# Paired mutations in an antibody Fv against an XRE family transcriptional regulator

The starting design is an antibody Fv modelled against an XRE family transcriptional regulator from Bacillota. It sits across the target's C-terminal helices and the loops near both termini. All structures and binding effects described here are computed, not measured.

Target sequence: MSSTNYDTAKIKLERARQGKSIVQLAEEANLSPKTVIRIEHNKVIPRPQTVGKIAAALGKDIEEFIILETD

Starting design: VH: QVELVQSGAEVKKPGESLKISCKGSGYTFTSNSIGWVRQAPGKGLEWMGIIKPSRGTTRYSPSFQGQVTISADKSISTAYLQWSSLKASDTAMYYCAREAEGLFVGWYDYWGQGTLVTVSS VL: DIALTQPASVSGSPGQSITISCTGTSSDIGIFDFVSWYQQHPGKAPKLMIYEVDRRPSGVSNRFSGSKSGNTASLTISGLQAEDEADYYCSSARIREKITVFGGGTKLTVL

Backbone model:
């Protein structure tokens, strides 16, 4: 159960802007490619550390991908 | 084995400077941030601030901004907490702690043994 | 800053379950999953018991569990044992301010 909303479209866009495949991002974030796919397609509500690892691999901080005060 | 080893206890007088250390081992030091936590005698935990050693980036609690300096020397896997002029109210146990990977203000998975700083005249 | 409210003390008998509460704001607890819990025995460093509201680090007994409802996080210790007697702190991140906050701490006594 998680109440945190993540902007998964922004994650996908930033990965694409950096020219990274899902496999490349997953490797750099130390995650499975399936995890990244599920997050980008809104199939799972990710945990904070999972988003944090993705953000770090994209050179960003986790708060850039958190939706604040809105749904 | 992840380990954070802190410098030894200090007994100081008001107005003196002090720099205490926290050496990390058993992991890639630049992979994780290091936070500093104060615990005054008989009191609770207070977050002081954090450093990301890879970039040297720091954040401070508003209560400690301007009161201490947090730094790191990644070549020797060591973080520091430093005062330019100690006060009696700085008497406390000081812990360093490693933040979980992928975060920059999250939770702390490993802690140092603490450094007791006593400031009295 | 102390932004998270915990009871000063709780007690229980061996074998019972107890719950320690941690109340903050929606931005401390309600919206975000950054709640962690630390155990501290006298004279020792804190130890991480729970992270991400309800996750246990490797090596932490499954007698320790976490949850949240609204703006209140809870640490539950089942099968209470004498060595569980310690101080317990909750913690969360204030994401907008990029800082960590701790609760005031709860002393658990095992009777």
């Amino acid at each position: 159960m998680s109440s945190t909303n993540y902007d998964t479209a922004k994650i996908k866009l930033e990965r694409a802007r950096q020219g990274k495949s899902i496999v490349q991002l997953a490797e750099e974030a130390n995650l499975s490619p399936k995890t990244v796919i599920r997050i980008e397609h809104n199939k799972v509500i990710p945990r904070p550390q999972t988003v944090g690892k993705i953000a770090a691999a994209l050179g960003k901080d986790i708060e850039e991908f958190i939706i604040l005060e809105t749904d | 084995q992840v380990e954070l080893v802190q410098s030894g206890a200090e007994v100081k007088k008001p107005g003196e400077s002090l720099k205490i250390s926290c050496k990390g081992s058993g992991y890639t030091f630049t992979s994780n941030s290091i936070g500093w936590v104060r615990q005054a005698p008989g009191k609770g935990l207070e977050w002081m601030g954090i450093i990301k050693p890879s970039r040297g980036t720091t954040r401070y609690s508003p209560s400690f901004q301007g009161q201490v300096t947090i730094s790191a020397d990644k070549s020797i896997s060591t973080a520091y907490l430093q005062w330019s002029s100690l006060k009696a109210s700085d008497t406390a146990m000081y812990y360093c702690a490693r933040e979980a990977e992928g975060l920059f203000v999250g939770w702390y998975d490993y802690w140092g043994q603490g450094t007791l700083v006593t400031v009295s005249s | 800053d102390i932004a998270l409210t915990q009871p000063a003390s709780v007690s229980g008998s061996p074998g019972q379950s107890i719950t320690i509460s941690c109340t903050g704001t929606s931005s401390d607890i309600g919206i975000f999953d950054f709640v962690s819990w630390y155990q501290q025995h006298p004279g020792k460093a804190p130890k991480l018991m729970i992270y991400e509201v309800d996750r246990r680090p490797s090596g932490v007994s499954n007698r320790f569990s976490g949850s949240k409802s609204g703006n209140t996080a809870s640490l539950t210790i089942s099968g209470l044992q004498a060595e569980d007697e310690a101080d317990y702190y909750c913690s969360s991140a204030r994401i907008r301010e990029k800082i960590t906050v701790f609760g005031g701490g709860t002393k658990l006594t095992v009777l």

Numbering is sequential along each chain. In CDR-H3, heavy Leu103 and Trp107 rest on the helical patch formed by target Pro48 and Gln49. In CDR-L1, light Ile31 and Asp33 hydrogen-bond through their backbones to target Thr4, while light Phe32 and Phe34 cover a hydrophobic surface that includes target Ile62, Ile66 and Leu68. Heavy Lys52 and light Lys98 form salt bridges with target Asp61 and Glu63, respectively. Each variant is built on and compared with the parent, the best design up to that point.

## Light Phe32→Trp and Arg55→Lys

With light Phe32→Trp and Arg55→Lys, the binder is predicted to fall far short of the parent. Light Phe32 originally lies against target Ile66 and Leu68, and light Arg55 against the similarly charged target Arg47. The variant has no reliable pose. Lysine keeps the positive charge and tryptophan may be too bulky, but their effects cannot be separated.

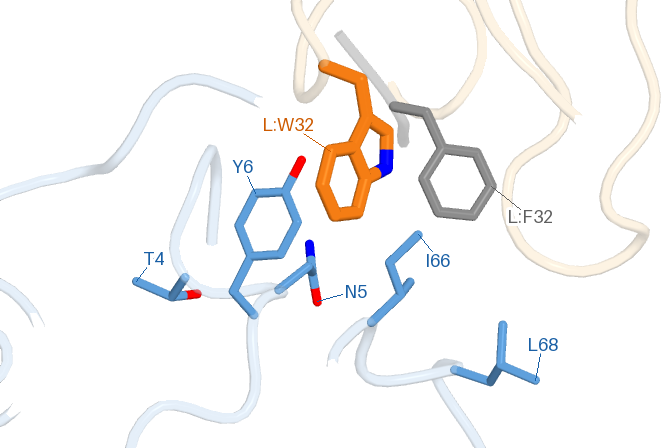
Light Phe32→Trp is shown with the old side chain in gray, the new one in orange, and target residues including Thr4, Ile66 and Leu68 in blue. Dashes in these pictures mark polar contacts in a single prediction; the text counts only contacts that most of the models share.

## Heavy Gly102→Ser and light Asp33→His

Applied to the parent, heavy Gly102→Ser and light Asp33→His disfavor predicted binding. Heavy Gly102 only grazes the target helix, whereas light Asp33 fits against target Ser2 and Pro48. The variant cannot be placed with confidence, possibly because one or both sites lack room for a larger residue.

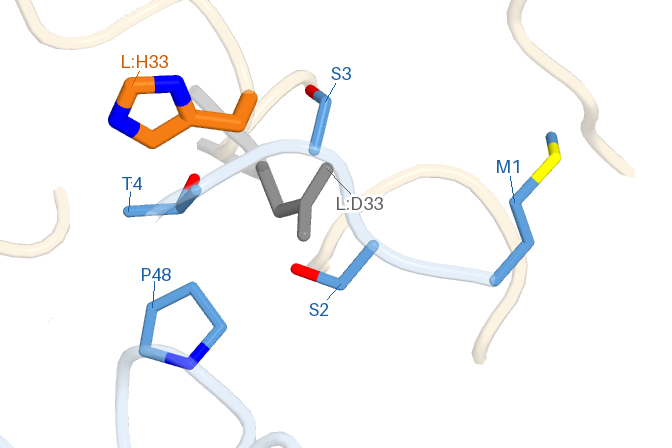
Light Asp33→His is overlaid on the parent's pose near target Ser2, Thr4 and Pro48.

## Heavy Trp107→Thr and light Asp54→Gln

In modelled binding, the variant with heavy Trp107→Thr and light Asp54→Gln is severely impaired. Heavy Trp107 covers target Pro48 and Gln49 in the parent, while light Asp54 has no steady contact. Loss of the broad indole surface is a plausible cause, though no dependable pose confirms it.

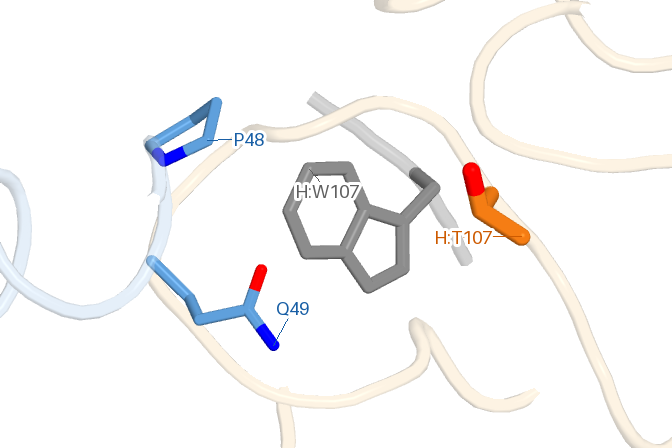
Heavy Trp107→Thr is shown beside target Pro48 and Gln49.

## Light Ile31→Asn and Lys98→Arg

With light Ile31→Asn and Lys98→Arg, the binder is expected to underperform the parent. The parent has a backbone hydrogen bond from light Ile31 to target Thr4 and a salt bridge from light Lys98 to target Glu63. The new residues could in principle keep both, so these contacts do not explain why the pose becomes uncertain.

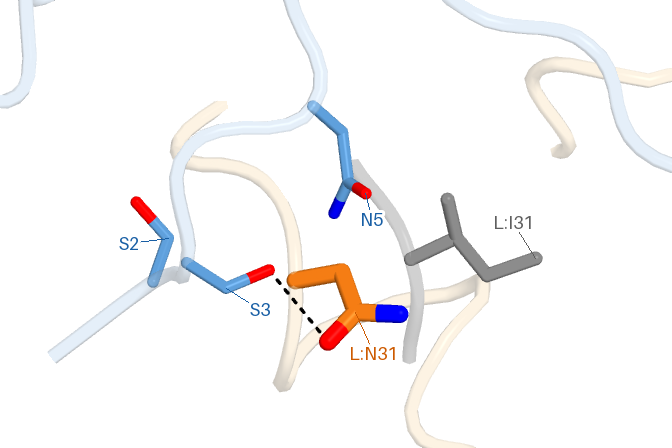
Light Ile31→Asn is shown with target Ser2, Ser3 and Asn5.

## Light Phe32→Tyr and Asp33→Glu

Introducing light Phe32→Tyr and Asp33→Glu strongly disfavors computed binding. Tyrosine adds a hydroxyl to the ring that meets target Ile66 and Leu68, and glutamate lengthens the side chain beside target Ser2 and Pro48. No convincing pose emerges, which suggests that this part of CDR-L1 tolerates little added size.

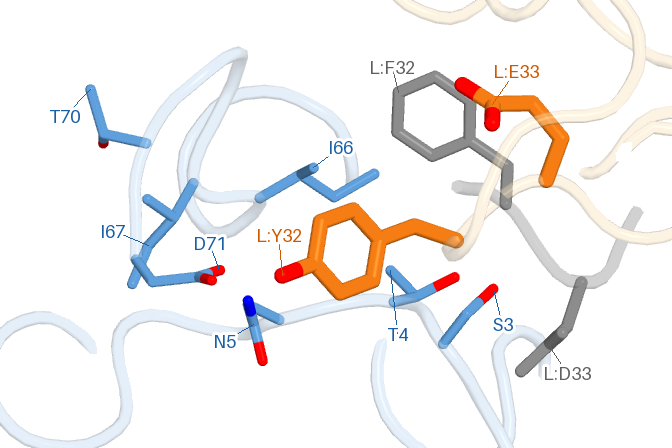
Light Phe32→Tyr and Asp33→Glu are overlaid on the parent's pose near target Ser3, Thr4 and Ile66.

## Light Glu52→Arg and Arg55→Tyr

Predicted binding is impaired in the light Glu52→Arg and Arg55→Tyr variant. Both original residues touch target Arg47, and light Glu52 also hydrogen-bonds to the backbone of target Gln49. The new contacts are unresolved, but replacing an acid with arginine beside target Arg47 could introduce repulsion.

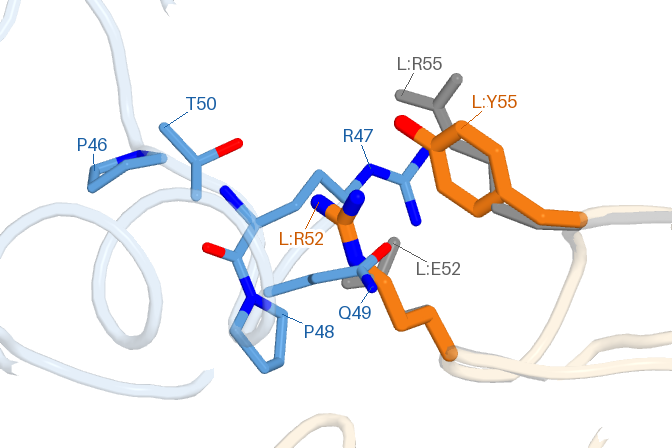
Light Glu52→Arg and Arg55→Tyr are overlaid on the parent's pose near target Arg47, Pro48 and Gln49.

## Heavy Trp107→Tyr and light Arg55→Leu

Carrying heavy Trp107→Tyr and light Arg55→Leu, the binder is predicted to underperform the parent by a wide margin. Leucine removes a like charge near target Arg47, and tyrosine keeps an aromatic ring at the position facing target Pro48 and Gln49. The variant nevertheless lacks a settled pose, so the original packing may matter more than charge relief.

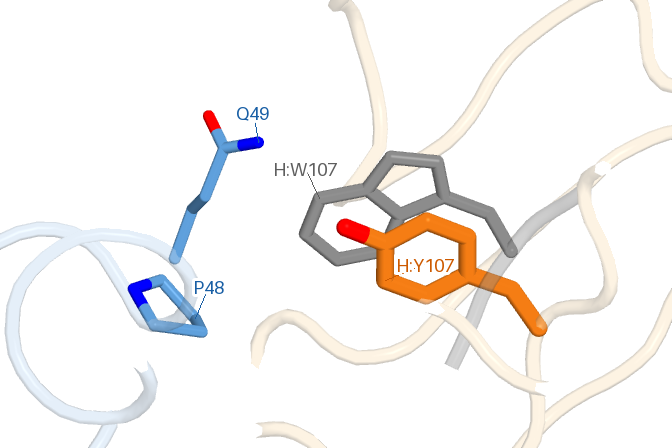
Heavy Trp107→Tyr is shown beside target Pro48 and Gln49.

## Light Ile31→Tyr and Glu52→Ser

Applied to the parent, light Ile31→Tyr and Glu52→Ser disfavor modelled binding. Tyrosine adds bulk near target Thr4, and serine is probably too short to reproduce the glutamate's hydrogen bond to the target Gln49 backbone. Without a trustworthy pose, either explanation remains tentative.

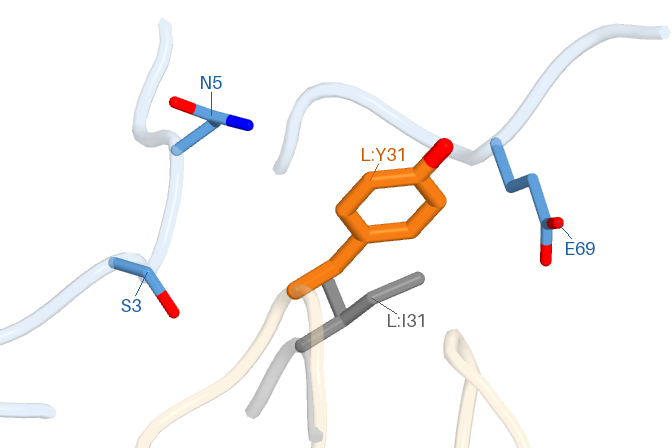
Light Ile31→Tyr is shown with target Ser3, Asn5 and Glu69.

## Heavy Trp107→His and light Ile31→Leu

Computed binding is weaker for the variant with heavy Trp107→His and light Ile31→Leu. Its placement is uncertain. Histidine offers target Pro48 and Gln49 a smaller, more polar ring, which may pack less well, while leucine could alter the loop whose backbone meets target Thr4.

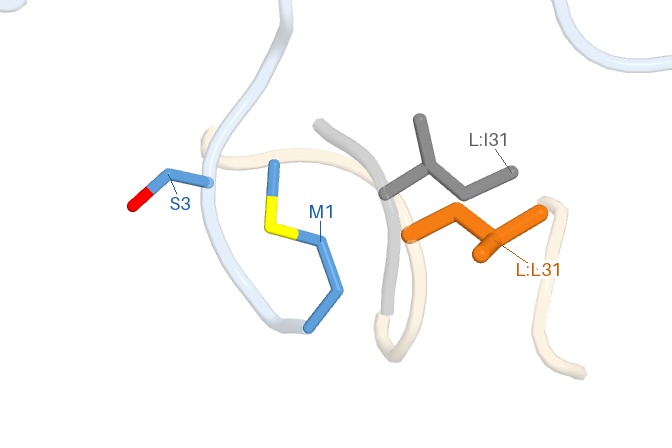
Light Ile31→Leu is shown with target Met1 and Ser3.

## Heavy Leu103→Tyr and light Tyr51→Asn

With heavy Leu103→Tyr and light Tyr51→Asn, the binder is expected to trail the parent badly. Heavy Leu103 leans on target Gln49, where a larger ring may not fit. Light Tyr51, a framework residue without steady target contact, may support nearby loops. No reliable pose results, and the starting design remains the parent.

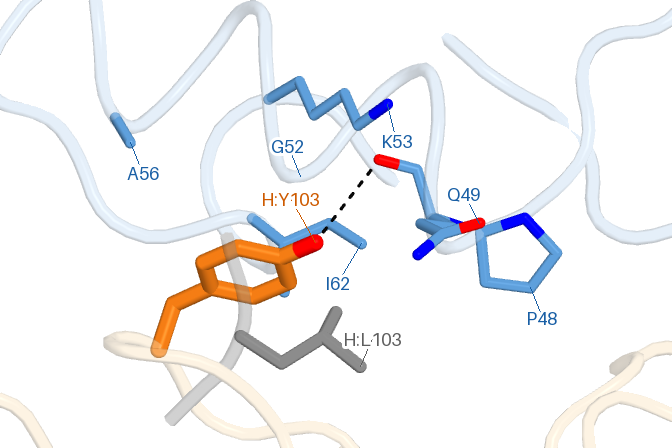
Heavy Leu103→Tyr is shown with target Gln49, Gly52, Ala56 and Ile62.

## Heavy Leu103→Ser and light Phe32→Leu

Together, heavy Leu103→Ser and light Phe32→Leu favor predicted binding, and this variant becomes the parent. Where leucine simply touched target Gln49, heavy Ser103 makes backbone-to-backbone hydrogen bonds with target Gly52 and Ile62. It also hydrogen-bonds to target Asp61 and the Lys60 backbone, and rests against target Ala56. A small polar side chain apparently lets CDR-H3 settle close to the target's main chain.

Heavy Phe104 gains contact with target Asp61, while light Glu52 loses its packing against target Arg47. Light Leu32 only brushes target Ile66 and Leu68. The new bonds point to serine as the main contributor, although the pair does not isolate it.

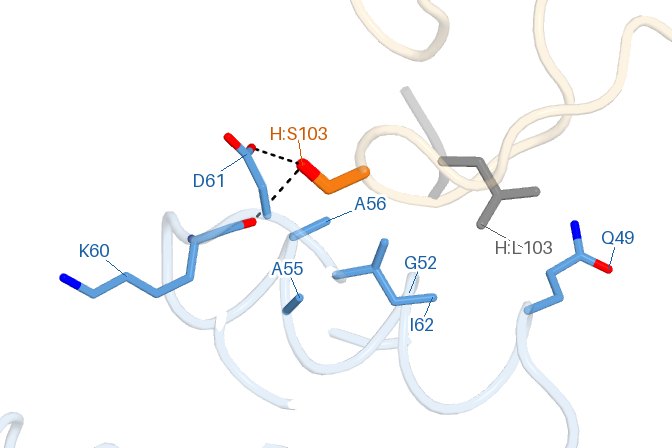
Heavy Leu103→Ser is shown with target Gly52, Ala56, Lys60, Asp61 and Ile62.

## Light Ile31→Asn and Lys98→Arg on the new parent

Modelled binding is improved in the light Ile31→Asn and Lys98→Arg variant, and both mutations carry forward. In this parent, light Ile31 and Lys98 scarcely reach the target. Light Asn31 now hydrogen-bonds to target Ser2, and light Arg98, with its broad guanidinium group, forms salt bridges with target Asp61 and Glu63. Light Glu52 regains target Arg47, and light Arg96 bonds to the target Glu69 backbone. The same pair ranks worse on the starting design, so its value depends on the surrounding interface.

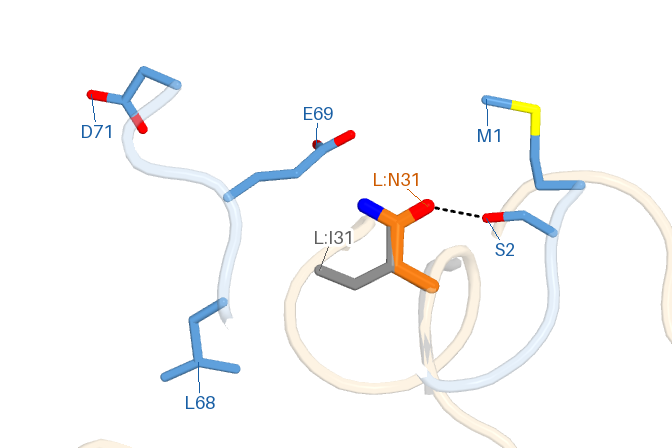
Light Ile31→Asn is shown with target Ser2, Leu68 and Glu69.

## Light Asp33→Ile and Arg55→Asp

With light Asp33→Ile and Arg55→Asp, the binder is predicted to perform far below the parent. Isoleucine cannot supply the side-chain hydrogen bond that light Asp33 makes to the target Thr4 backbone. An acid at light position 55 might complement target Arg47, but any such benefit is hidden in a variant with no well-defined pose.

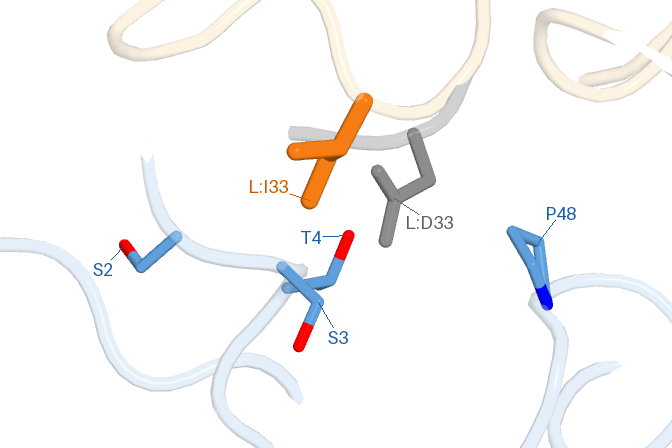
Light Asp33→Ile is overlaid on the parent's pose near target Ser2, Ser3, Thr4 and Pro48.

## Heavy Arg59→Ile and light Phe34→Leu

Applied to the parent, heavy Arg59→Ile and light Phe34→Leu strongly disfavor computed binding. Heavy Ile59 loses the arginine's salt bridges with target Asp61 and Glu63. Light Leu34 retains target Pro48 but no longer reaches Ile62 or Ile66. Light Asn31 gains a backbone hydrogen bond to target Thr4, but light Asp33 loses its bond to that residue's backbone and light Ile95 leaves target Leu68. Lost charge pairing and lost hydrophobic coverage may both contribute.

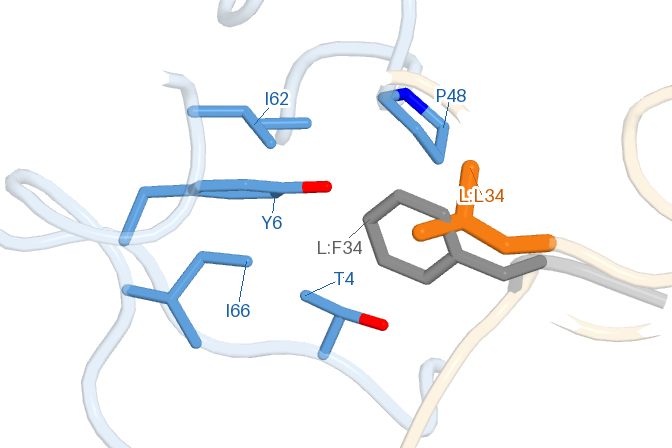
Light Phe34→Leu is shown with target Pro48, Ile62 and Ile66.

## Heavy Ser103→Leu and light Gly30→Val

Predicted binding is greatly impaired in the variant with heavy Ser103→Leu and light Gly30→Val. Restoring leucine removes the hydroxyl that can engage target Lys60 and Asp61, while valine may strain the loop where light Gly30 skims target Ser2. The pose becomes unreliable, consistent with an important role for serine, although valine may share responsibility.

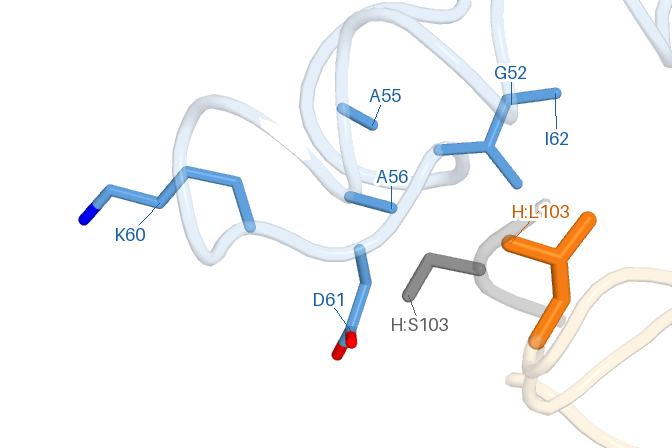
Heavy Ser103→Leu is shown with target Gly52, Ala56, Lys60, Asp61 and Ile62.

## Light Asn31→Leu and Glu52→Leu

Carrying light Asn31→Leu and Glu52→Leu, the binder is expected to fare much worse than the parent. The original side chains hydrogen-bond to target Ser2 and the Gln49 backbone, respectively. Leucine can do neither, which may explain why the variant has no dependable placement.

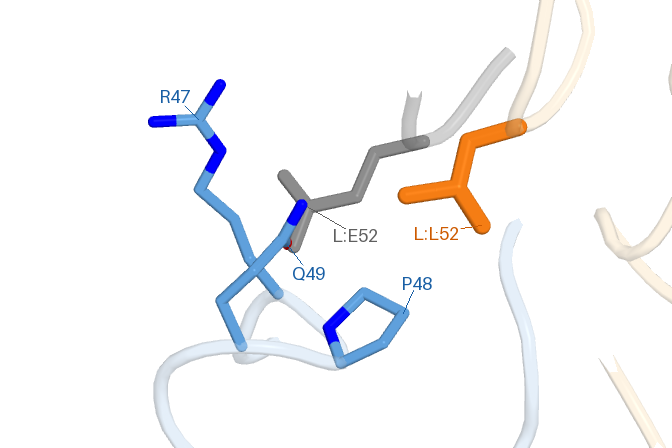
Light Glu52→Leu is shown with target Arg47, Pro48 and Gln49.

## Heavy Gly102→Trp and light Arg98→Lys

Introducing heavy Gly102→Trp and light Arg98→Lys strongly disfavors modelled binding. Heavy Trp102 gains contact with target Ala56, but light Lys98 merely touches target Glu63 without the arginine's salt bridges. Heavy Arg59 also loses its bridges to target Asp61 and Glu63, and heavy Glu101 its backbone hydrogen bond to target Gln49. The added packing appears unable to offset these polar losses.

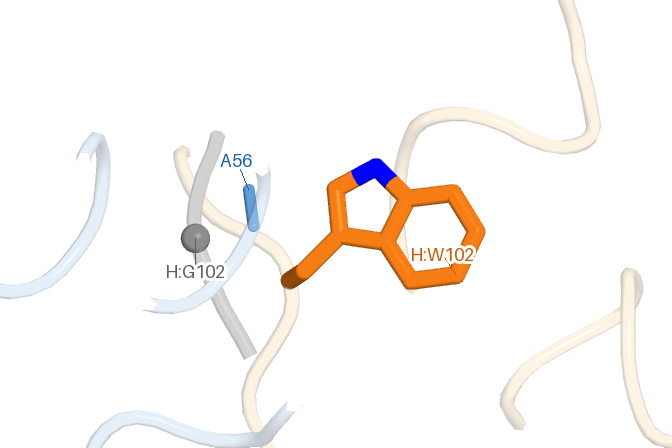
Heavy Gly102→Trp is shown beside target Ala56, with the parent overlaid on the variant's pose.

## Light Ser27→Glu and Asn31→Gln

Computed binding is improved in the light Ser27→Glu and Asn31→Gln variant, and both mutations are kept. Light Gln31 exchanges the asparagine's bond to target Ser2 for packing against target Leu68 and Glu69 and a hydrogen bond to the Glu69 backbone, plausibly through its longer reach. Light Arg96 gives up its own bond to that backbone, while light Leu32 settles against target Leu68. Light Glu27 only grazes the target's C-terminal tail, where serine had no steady contact, so its contribution is unclear.

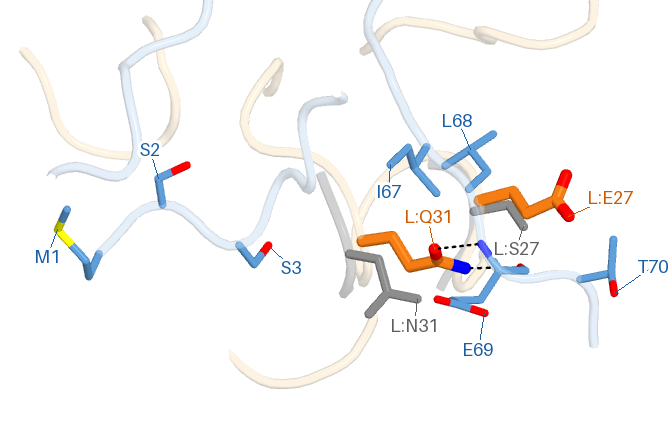
Light Asn31→Gln and Ser27→Glu are shown with target Ser2, Leu68, Glu69 and Thr70.

## The final design

The best design overall carries heavy Leu103→Ser and light Ser27→Glu, Ile31→Gln, Phe32→Leu and Lys98→Arg. It is predicted to bind far better than the starting design, with a confidently modelled interface.

Final sequence: VH: QVELVQSGAEVKKPGESLKISCKGSGYTFTSNSIGWVRQAPGKGLEWMGIIKPSRGTTRYSPSFQGQVTISADKSISTAYLQWSSLKASDTAMYYCAREAEGSFVGWYDYWGQGTLVTVSS VL: DIALTQPASVSGSPGQSITISCTGTSEDIGQLDFVSWYQQHPGKAPKLMIYEVDRRPSGVSNRFSGSKSGNTASLTISGLQAEDEADYYCSSARIRERITVFGGGTKLTVL

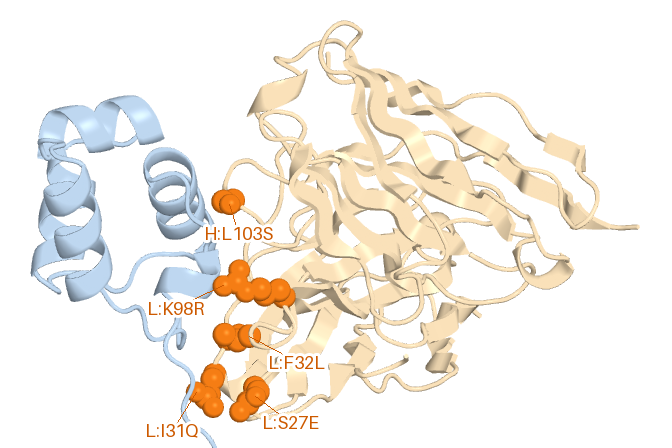
The final complex is shown with the target in pale blue, the binder in pale orange, and side chains that differ from the start as orange spheres.

## What the target favors in a binder

The predictions favor a small polar residue, serine, at heavy position 103, where the loop meets the backbone of target Gly52, Lys60 and Ile62. The adjacent acidic patch, target Asp61 and Glu63, is best matched by heavy Lys52, heavy Arg59 and light Arg98. The last of these accompanies a gain only once heavy Ser103 and light Leu32 are present.

The favored interface keeps aromatic packing from heavy Trp107 on target Gln49 and from light Phe34 on target Pro48, Ile62 and Ile66, with aliphatic light Leu32 and Ile95 against target Leu68. Polar side chains address exposed backbone: light Gln31 at target Glu69, light Asp33 at target Ser3 and Thr4, and light Glu52 at target Gln49.

The predictions argue against adding bulk at heavy positions 102 and 103, placing tryptophan or tyrosine at light position 32, shrinking heavy Trp107 or light Phe34, and replacing light Asp33 or Glu52. Every variant that replaces light Arg55 also ranks lower, despite that residue's proximity to the positive target Arg47. Because all mutations come in pairs, these single-position preferences remain inferences.